The target was the Bacillota protein GrpE.

Target sequence: MSKKKKEETHLEQTSEPIRKDAQETKPAEADIVSAEAELKQVLLKSQERAEQMERDLGASKDQYLRLAAEYDNFRKRSQKERESAYQDAWADAVSRLLPVYDNLERALGQPTKDEAYRKGVELTMAQLSEIFEKMGVREIPAQGSAFDPAFHNAVMHTEDPSLGDGVVAEVFQKGFLLGDKVIRTAMVKVAN

Starting minibinder sequence: MDEIKFELLKVIVNAAFLLAKNKEEEEEGKKEAVEFYEKLFGDDDLEEFKKELEKIFEEARKQ

Predicted structure:
């Protein structure tokens, strides 16, 4: 196991040359002039360091501001992505509810003498419709509208002179939107 | 949005009960309600929900 040695800065053996030149009277003036030159050099180097430190501080400030802006942009993007994922999850849940909606709608269309049953189906459908409204789920306009393949699925065509060409003549199954997202297209009959 | 989750669950349970015409449709309705509960709440209290669901259908049969 090798020993770690501390590297000591050895004391220079500056027992300075002891005044070997101490008796020169002219060197006293030369020493003053040399000291002034050395002091000017120290001041110049100090100014250069200060200028460099100012440039480095400015660069560091600029980098900090850039990083802060990049972080803020990342935060905004991450929030938008979370909101989109939340909307997609609700759209998936609603799409799984649509068969129930279709069944309730069919039950409402069937005559019955059982008033308790009929009222129960009516109340359940009203509750579902209210929840859809709170969620921002909207029925796709279909009956009498111009056919649009982004919103309607044409499963049948008919000739009807009283309707314009490409008009939705009948709705077999309602379509729905969540905001701008089509959850399900409406299943329709289109007039030619 | 816990309120909307409970309102949706109530609708699914009511629809399953009202729309079932026979035992087979009753079991399909219960299965759908269980799947919907899992979608909304995960596994939390799933077995308790199943028990409550069975109670609802049993009470309805006695009327």
């Amino acid at each position: 196991m090798s020993k770690k040695k501390k590297e000591e800065t050895h004391l220079e053996q500056t027992s300075e040359p002891i005044r070997k030149d101490a008796q020169e009277t002219k060197p006293a003036e030369a020493d003053i002039v040399s000291a002034e030159a050395e002091l000017k050099q120290v001041l110049l180097k100090s100014q250069e360091r200060a200028e460099q430190m100012e440039r480095d501080l400015g660069a560091s400030k600029d980098q900090y501001l850039r990083l802060a802006a990049e972080y803020d942009n990342f935060r905004k993007r991450s929030q938008k992505e979370r909101e989109s994922a939340y909307q997609d999850a609700w759209a998936d849940a609603v799409s799984r509810l649509l068969p129930v909606y279709d069944n309730l709608e069919r039950a409402l269309g069937q005559p019955t003498k059982d008033e308790a049953y009929r009222k129960g189906v009516e109340l359940t459908m009203a509750q579902l419709s209210e929840i859809f409204e709170k969620m921002g789920v909207r029925e796709i306009p279909a009956q009498g509208s111009a056919f649009d393949p982004a919103f309607h699925n044409a499963v049948m065509h008919t000739e009807d002179p009283s309707l314009g060409d490409g008009v939705v003549a009948e709705v077999f199954q309602k379509g729905f939107l969540l905001g701008d997202k089509v959850i399900r297209t409406a299943m329709v009959k289109v007039a030619n | 949005m816990d309120e909307i989750k409970f309102e949706l669950l109530k609708v699914i349970v009511n629809a399953a009960f009202l729309l079932a015409k026979n035992k087979e449709e009753e079991e399909e309705g219960k299965k759908e309600a269980v799947e919907f509960y899992e979608k909304l709440f995960g596994d939390d209290d799933l077995e308790e929900f199943k028990k409550e669901l069975e109670k609802i259908f049993e009470e309805a049969r006695k009327q």

All structures and binding outcomes described here were computational predictions, and none was measured.

## Step 1: Glu7 to Trp

Glu7, in the binder's first helix, packed against the target's Ile131 and formed a salt bridge with its Lys134. With Trp in its place, predicted affinity was much lower than that of the parent, the best design so far. No reliable pose emerged. Losing the charge pair was a likely cost, and the bulky indole may have added another.

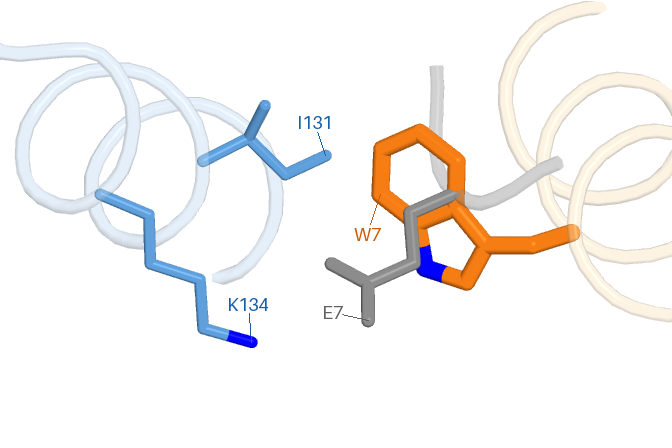
Glu7 to Trp, overlaid on the parent's pose near the target's Ile131 and Lys134, with the old side chain gray, the new one orange and target residues blue. Each close-up shows one of several predicted models, with close polar atoms joined by dashes; a bond that most other predictions lack is treated as absent in the text.

## Step 2: Ala15 to Val

The binder's Ala15, also in the first helix, only grazed the target's Val100, Leu104 and Thr124. Changing it to Val made predicted binding far weaker and left the pose uncertain. Light contact need not mean spare room: a larger side chain here may have held the helices apart.

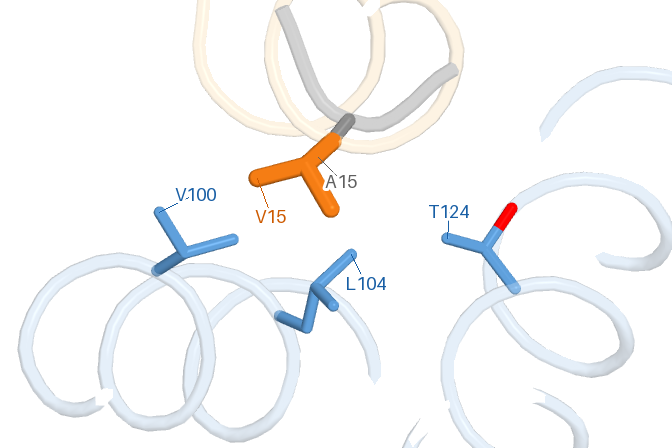
Ala15 to Val, overlaid on the parent's pose near the target's Val100, Leu104 and Thr124.

## Step 3: Leu18 to Asn

Further along that helix, Leu18 rested on the target's Tyr117, Gly120 and Val121. Its replacement by Asn was predicted to destabilize the complex greatly, and the binder could not be placed with confidence. Glycine leaves a shallow hollow on a helix, which a leucine probably covered better than a shorter, polar side chain could.

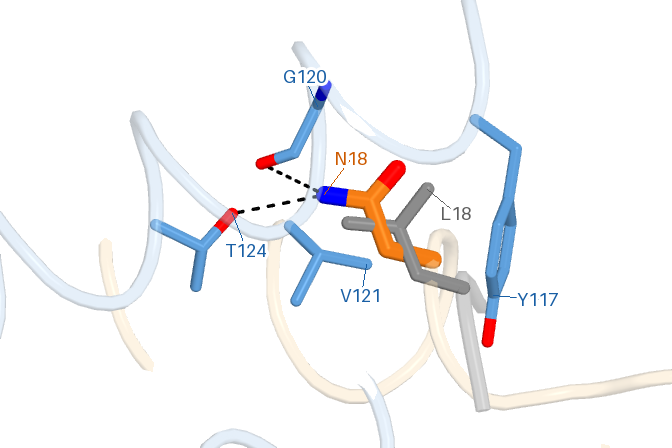
Leu18 to Asn, with the target's Tyr117, Gly120, Val121 and Thr124.

## Step 4: Phe36 to Tyr

Phe36 reached from the binder's second helix to the target's Leu97. Tyr gave lower predicted affinity, with no dependable pose. The edit added only a hydroxyl, suggesting that this hydrophobic spot had little tolerance for extra length or for a polar group needing a hydrogen-bond partner.

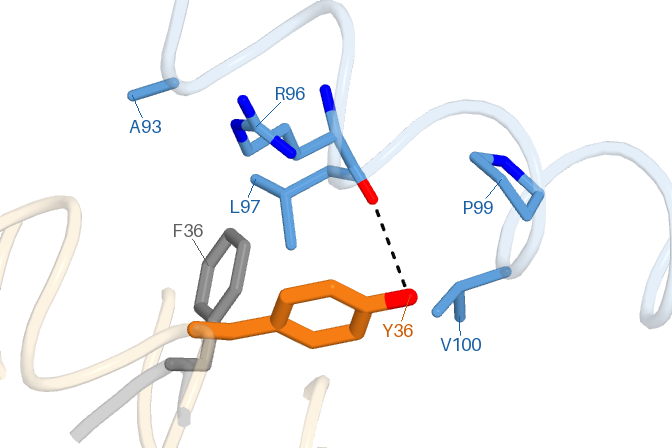
Phe36 to Tyr, with the target's Ala93, Arg96, Leu97, Pro99 and Val100.

## Step 5: Leu19 to Ser

In the binder's first helix, Leu19 lay against the target's Asn103 and Leu104. Predicted binding was much weaker with Ser, and the new contacts could not be established. So short a side chain probably gave up the nonpolar packing against Leu104.

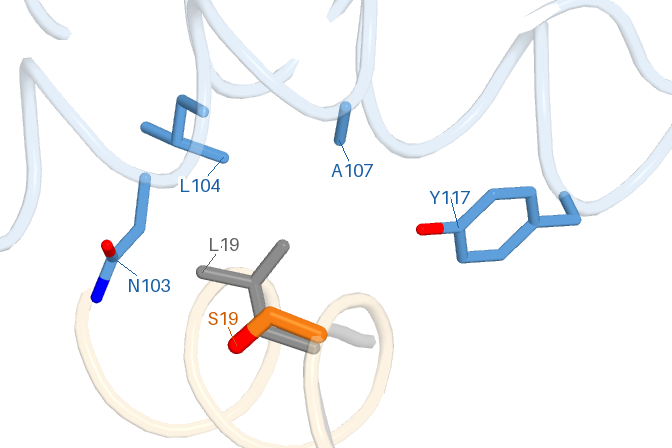
Leu19 to Ser, overlaid on the parent's pose near the target's Asn103, Leu104, Ala107 and Tyr117.

## Step 6: Ile12 to Leu and Leu18 to Asp

The binder's Ile12 packed on the target's Leu97 and Val100, while Leu18 covered the target patch around Gly120. Together, the edits lowered predicted affinity sharply and yielded no trustworthy pose. Their effects were not separated, but Asp was the likelier culprit, since a carboxylate is costly to bury and the polar Asn had already fared poorly there.

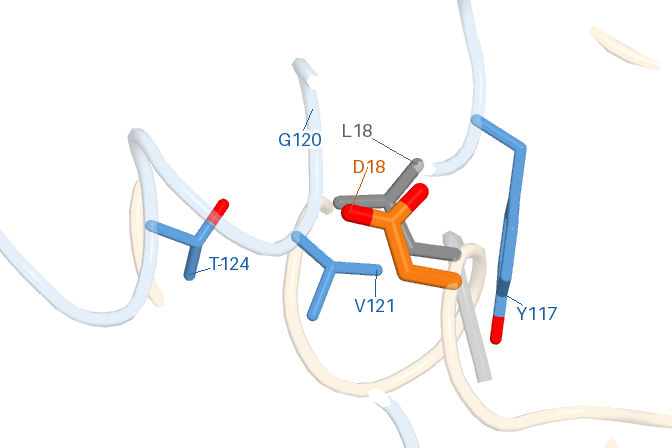
Leu18 to Asp, overlaid on the parent's pose near the target's Tyr117, Gly120, Val121 and Thr124.

## Step 7: Phe36 to Gln and Ile56 to Glu

Whereas the binder's Phe36 touched the target's Leu97, Ile56 in its third helix had no consistent contact with GrpE. The pair was predicted to destabilize the complex severely, and the pose was unresolved. Gln may have lost the ring's hydrophobic packing, Glu may have disturbed the binder's own fold, or both.

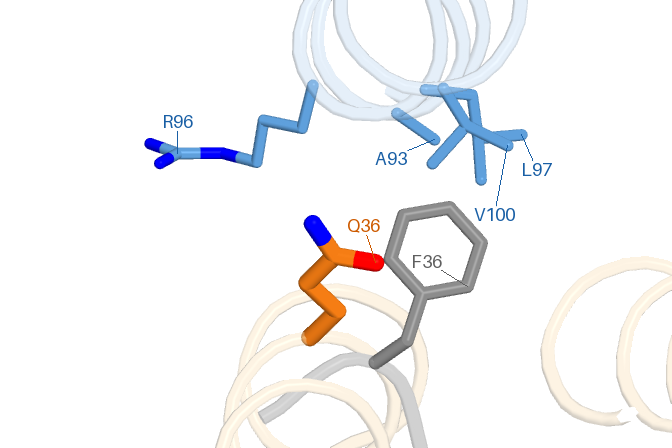
Phe36 to Gln, with the target's Ala93, Arg96, Leu97 and Val100.

## Step 8: Glu7 to Met and Leu8 to Tyr

Next to Glu7 and its salt bridge to the target's Lys134, the binder's Leu8 nestled among the target's Trp90, Leu97 and Ile131. Editing both left predicted binding far weaker, without a credible pose. Met, like Trp earlier, could not keep the charge pair, and Tyr may have overfilled the leucine's space. Either could have explained the loss.

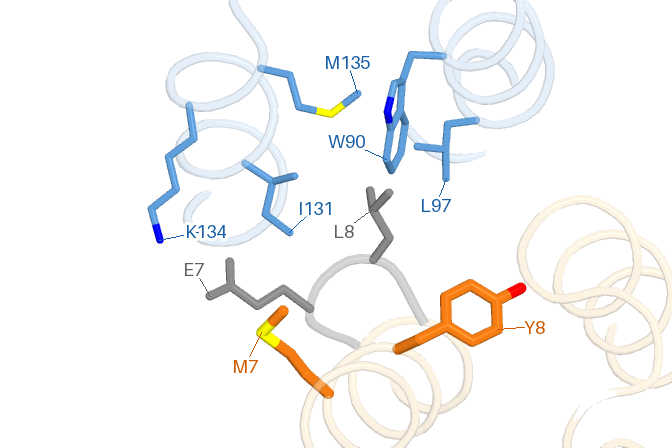
Leu8 to Tyr and Glu7 to Met, overlaid on the parent's pose near the target's Trp90, Leu97, Ile131, Lys134 and Met135.

## Step 9: Ile12 to Phe and Asn14 to Glu

The binder's Ile12 sat on the target's Leu97 and Val100, and Asn14 brushed the target's Thr124 and Gln127. Predicted affinity for this variant was much lower. With no reliable pose, the cause remained open: a rigid ring may have fitted an aliphatic site badly, or the new charge may have lacked a partner.

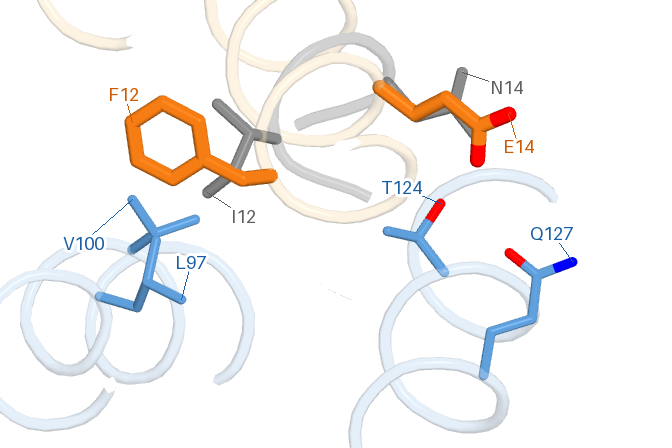
Ile12 to Phe and Asn14 to Glu, with the target's Leu97, Val100, Thr124 and Gln127.

## Step 10: Leu8 to Phe and Val11 to His

These binder residues lay one helical turn apart, Leu8 against the target's Trp90, Leu97 and Ile131, and Val11 against its Gln127 and Leu128. The two edits were predicted to weaken binding greatly, and no clear placement was found. Both put rings where compact aliphatic groups had packed, so crowding was plausible, though neither could be blamed alone.

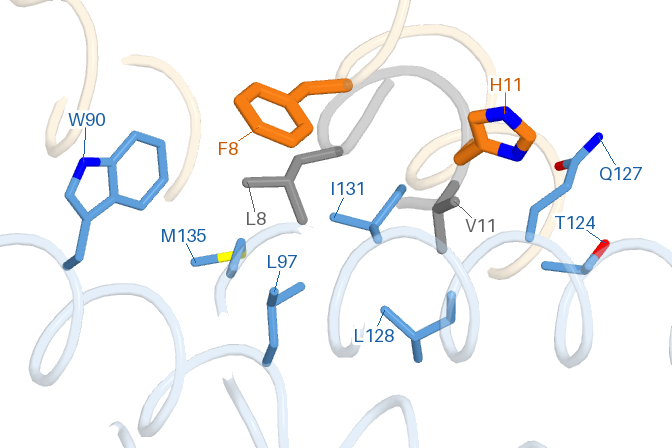
Leu8 to Phe and Val11 to His, overlaid on the parent's pose near the target's Trp90, Leu97, Thr124, Gln127, Leu128, Ile131 and Met135.

## Step 11: Ile4 to Phe and Ala15 to Trp

Near the start of the binder's first helix, Ile4 packed on the target's Trp90 and Met135; Ala15 lightly met the target's Val100, Leu104 and Thr124. Enlarging both gave far lower predicted affinity and an uncertain pose. Since even Val had been poorly tolerated at position 15, Trp probably clashed there. The contribution of Phe4 was unknown.

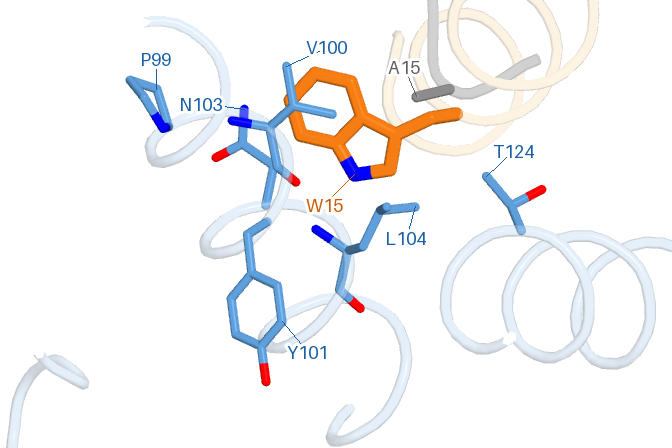
Ala15 to Trp, overlaid on the parent's pose near the target's Pro99, Val100, Tyr101, Asn103, Leu104 and Thr124.

## Step 12: Ile4 to Val and Phe36 to Trp

This step shortened the binder's Ile4, which touched the target's Trp90 and Met135, and enlarged Phe36, which touched the target's Leu97. Predicted binding was weaker, and the pose was again in doubt. Val may have reached less of the target's surface, while Trp, like Tyr, may have been too large or too polar for the site.

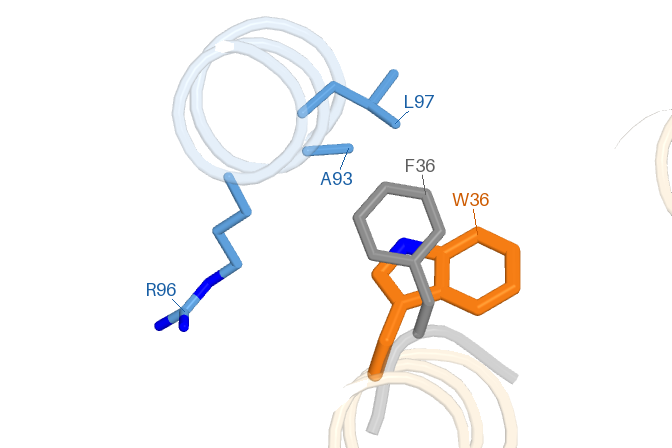
Phe36 to Trp, overlaid on the parent's pose near the target's Ala93, Arg96 and Leu97.

## Step 13: Lys5 to Val and Leu19 to Ala

The binder's Lys5 made only glancing contact with the target's Trp90, whereas Leu19 packed on the target's Asn103 and Leu104. These edits were predicted to destabilize the complex markedly, leaving no dependable pose. Ala echoed Ser in suggesting that position 19 needed a longer hydrophobic side chain, although Val5, a poorer helix former than Lys, may have contributed.

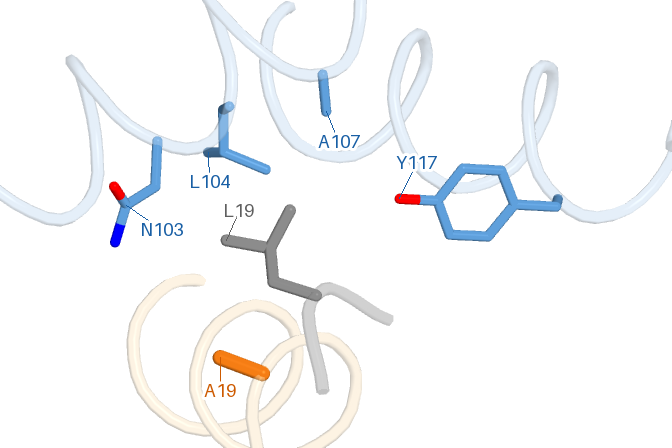
Leu19 to Ala, with the target's Asn103, Leu104, Ala107 and Tyr117.

## Step 14: Lys39 to Phe

Lys39, in the binder's second helix, packed against the target's Asp92 and formed a salt bridge with it, but also lay near the like charge of the target's Arg96. With Phe, predicted affinity was much higher, and this design became the parent.

The ring packed on the target's Asp92, Ala93 and Arg96, although the binder's Leu8 lost its packing on the target's Trp90. Phe probably helped by removing the repulsion and covering the alanine and the nonpolar parts of its charged neighbors. A salt bridge beside a like charge had apparently been worth less than this packing.

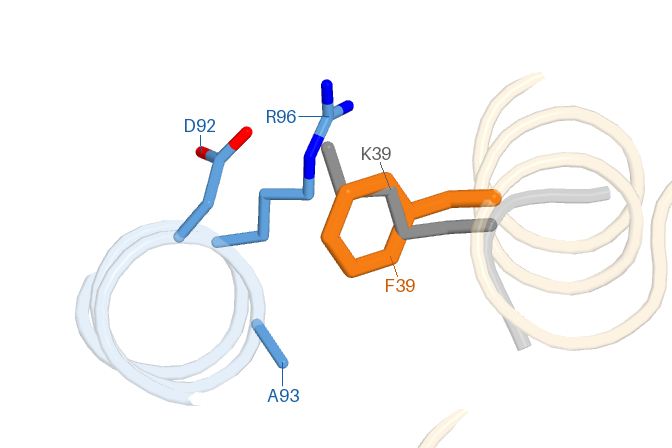
Lys39 to Phe, with the target's Asp92, Ala93 and Arg96.

## Step 15: Met1 to Ser and Ile12 to Leu

At the binder's N-terminus, Met1 lay on the target's Tyr86 and Trp90, while Ile12 packed on the target's Leu97 and Val100. Predicted binding was stronger with the two edits, and both joined Phe39 in the new parent.

Ser1 only skimmed the two aromatic rings, Leu12 kept the same partners as Ile, and the binder's Leu18 lost its packing on the target's Tyr117 and Val121. These contacts did not explain the gain. Leu may have suited the helix better, but neither edit was tested alone. Its acceptability here did strengthen the suspicion against Asp18 in step 6.

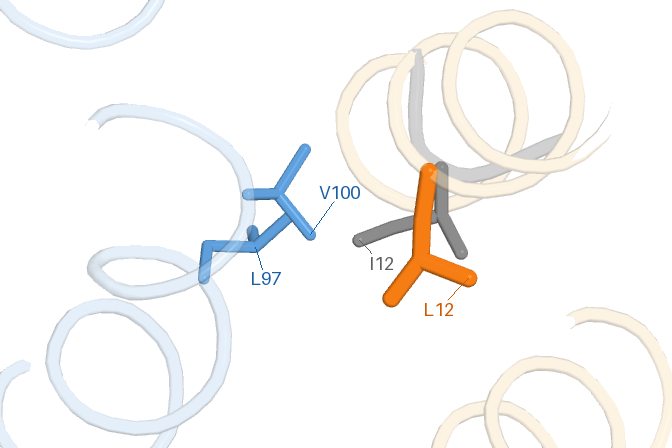
Ile12 to Leu, with the target's Leu97 and Val100.

## Step 16: Lys55 to Arg

Lys55, in the binder's third helix, made no lasting contact with the target. Arg left predicted affinity essentially unchanged, and the parent was retained. The new side chain also stayed clear of GrpE, as might be expected when one positive residue replaces another outside the interface.

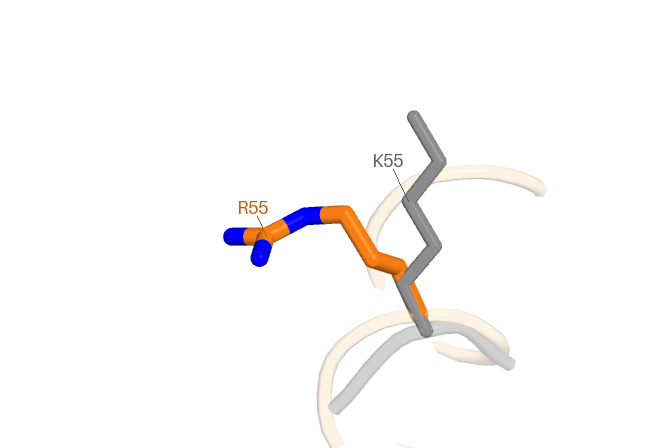
Lys55 to Arg, with no target residue close enough to be drawn.

## Step 17: Phe6 to Arg and Lys62 to Ser

Neither Phe6 in the binder's first helix nor Lys62 in its third consistently touched the target. Predicted binding stayed about the same after both were replaced, so the edits were not kept. Arg6 and Ser62 likewise found no regular partner on GrpE, which probably explained why such different chemistry mattered so little.

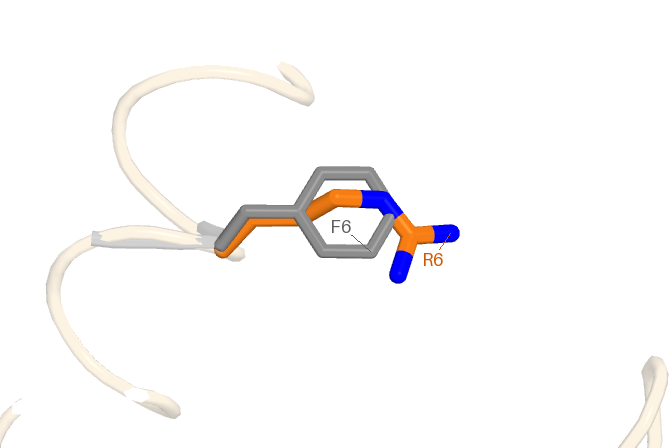
Phe6 to Arg, with no target residue near enough to be shown.

## The resulting design

The best design was that of step 15, carrying Met1 to Ser, Ile12 to Leu and Lys39 to Phe. Its interface was modelled with confidence, and its predicted affinity was far higher than that of the starting binder.

Final sequence: SDEIKFELLKVLVNAAFLLAKNKEEEEEGKKEAVEFYEFLFGDDDLEEFKKELEKIFEEARKQ

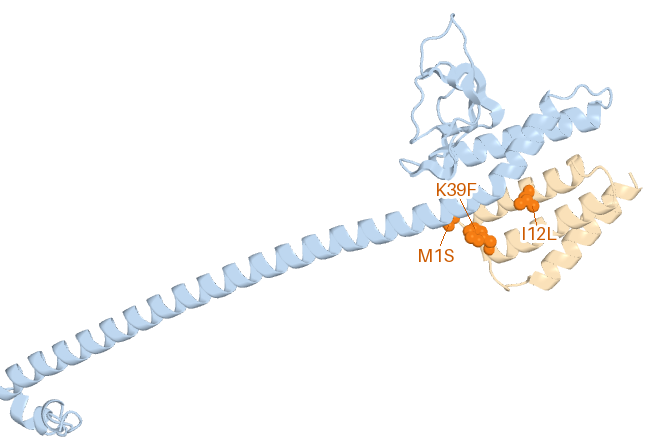
The whole final complex, with the target pale blue, the binder pale orange and the side chains that differ from the start as orange spheres.

The predictions favored a first helix presenting mainly aliphatic side chains to GrpE's helices. In the final model, the binder's Ile4, Lys5 and Leu8 gathered around the target's Trp90, with Ile4 and Leu8 also reaching Met135, and Leu8 meeting Ile131. The binder's Val11 lay on the target's Gln127 and Leu128, and Leu12 on its Leu97 and Val100. Further along, the predictions favored a small Ala15 against the target's Leu104, and leucines at binder positions 18 and 19, over Gly120 and against Asn103 and Leu104 respectively. They also favored keeping the binder's Glu7 paired with the target's Lys134.

On the second helix, they favored two phenylalanines: Phe36 against the target's Ala93, Arg96 and Leu97, and Phe39 against its Asp92, Ala93 and Arg96. The changes to avoid, by these predictions, were extra bulk at binder position 15, polar residues at 18, short ones at 19, larger or polar replacements at 36, loss of the acid at 7, and a positive charge at 39 beside the target's Arg96. Rings at binder positions 4, 8, 11 and 12 also appeared unfavorable, though they were tried only alongside other edits.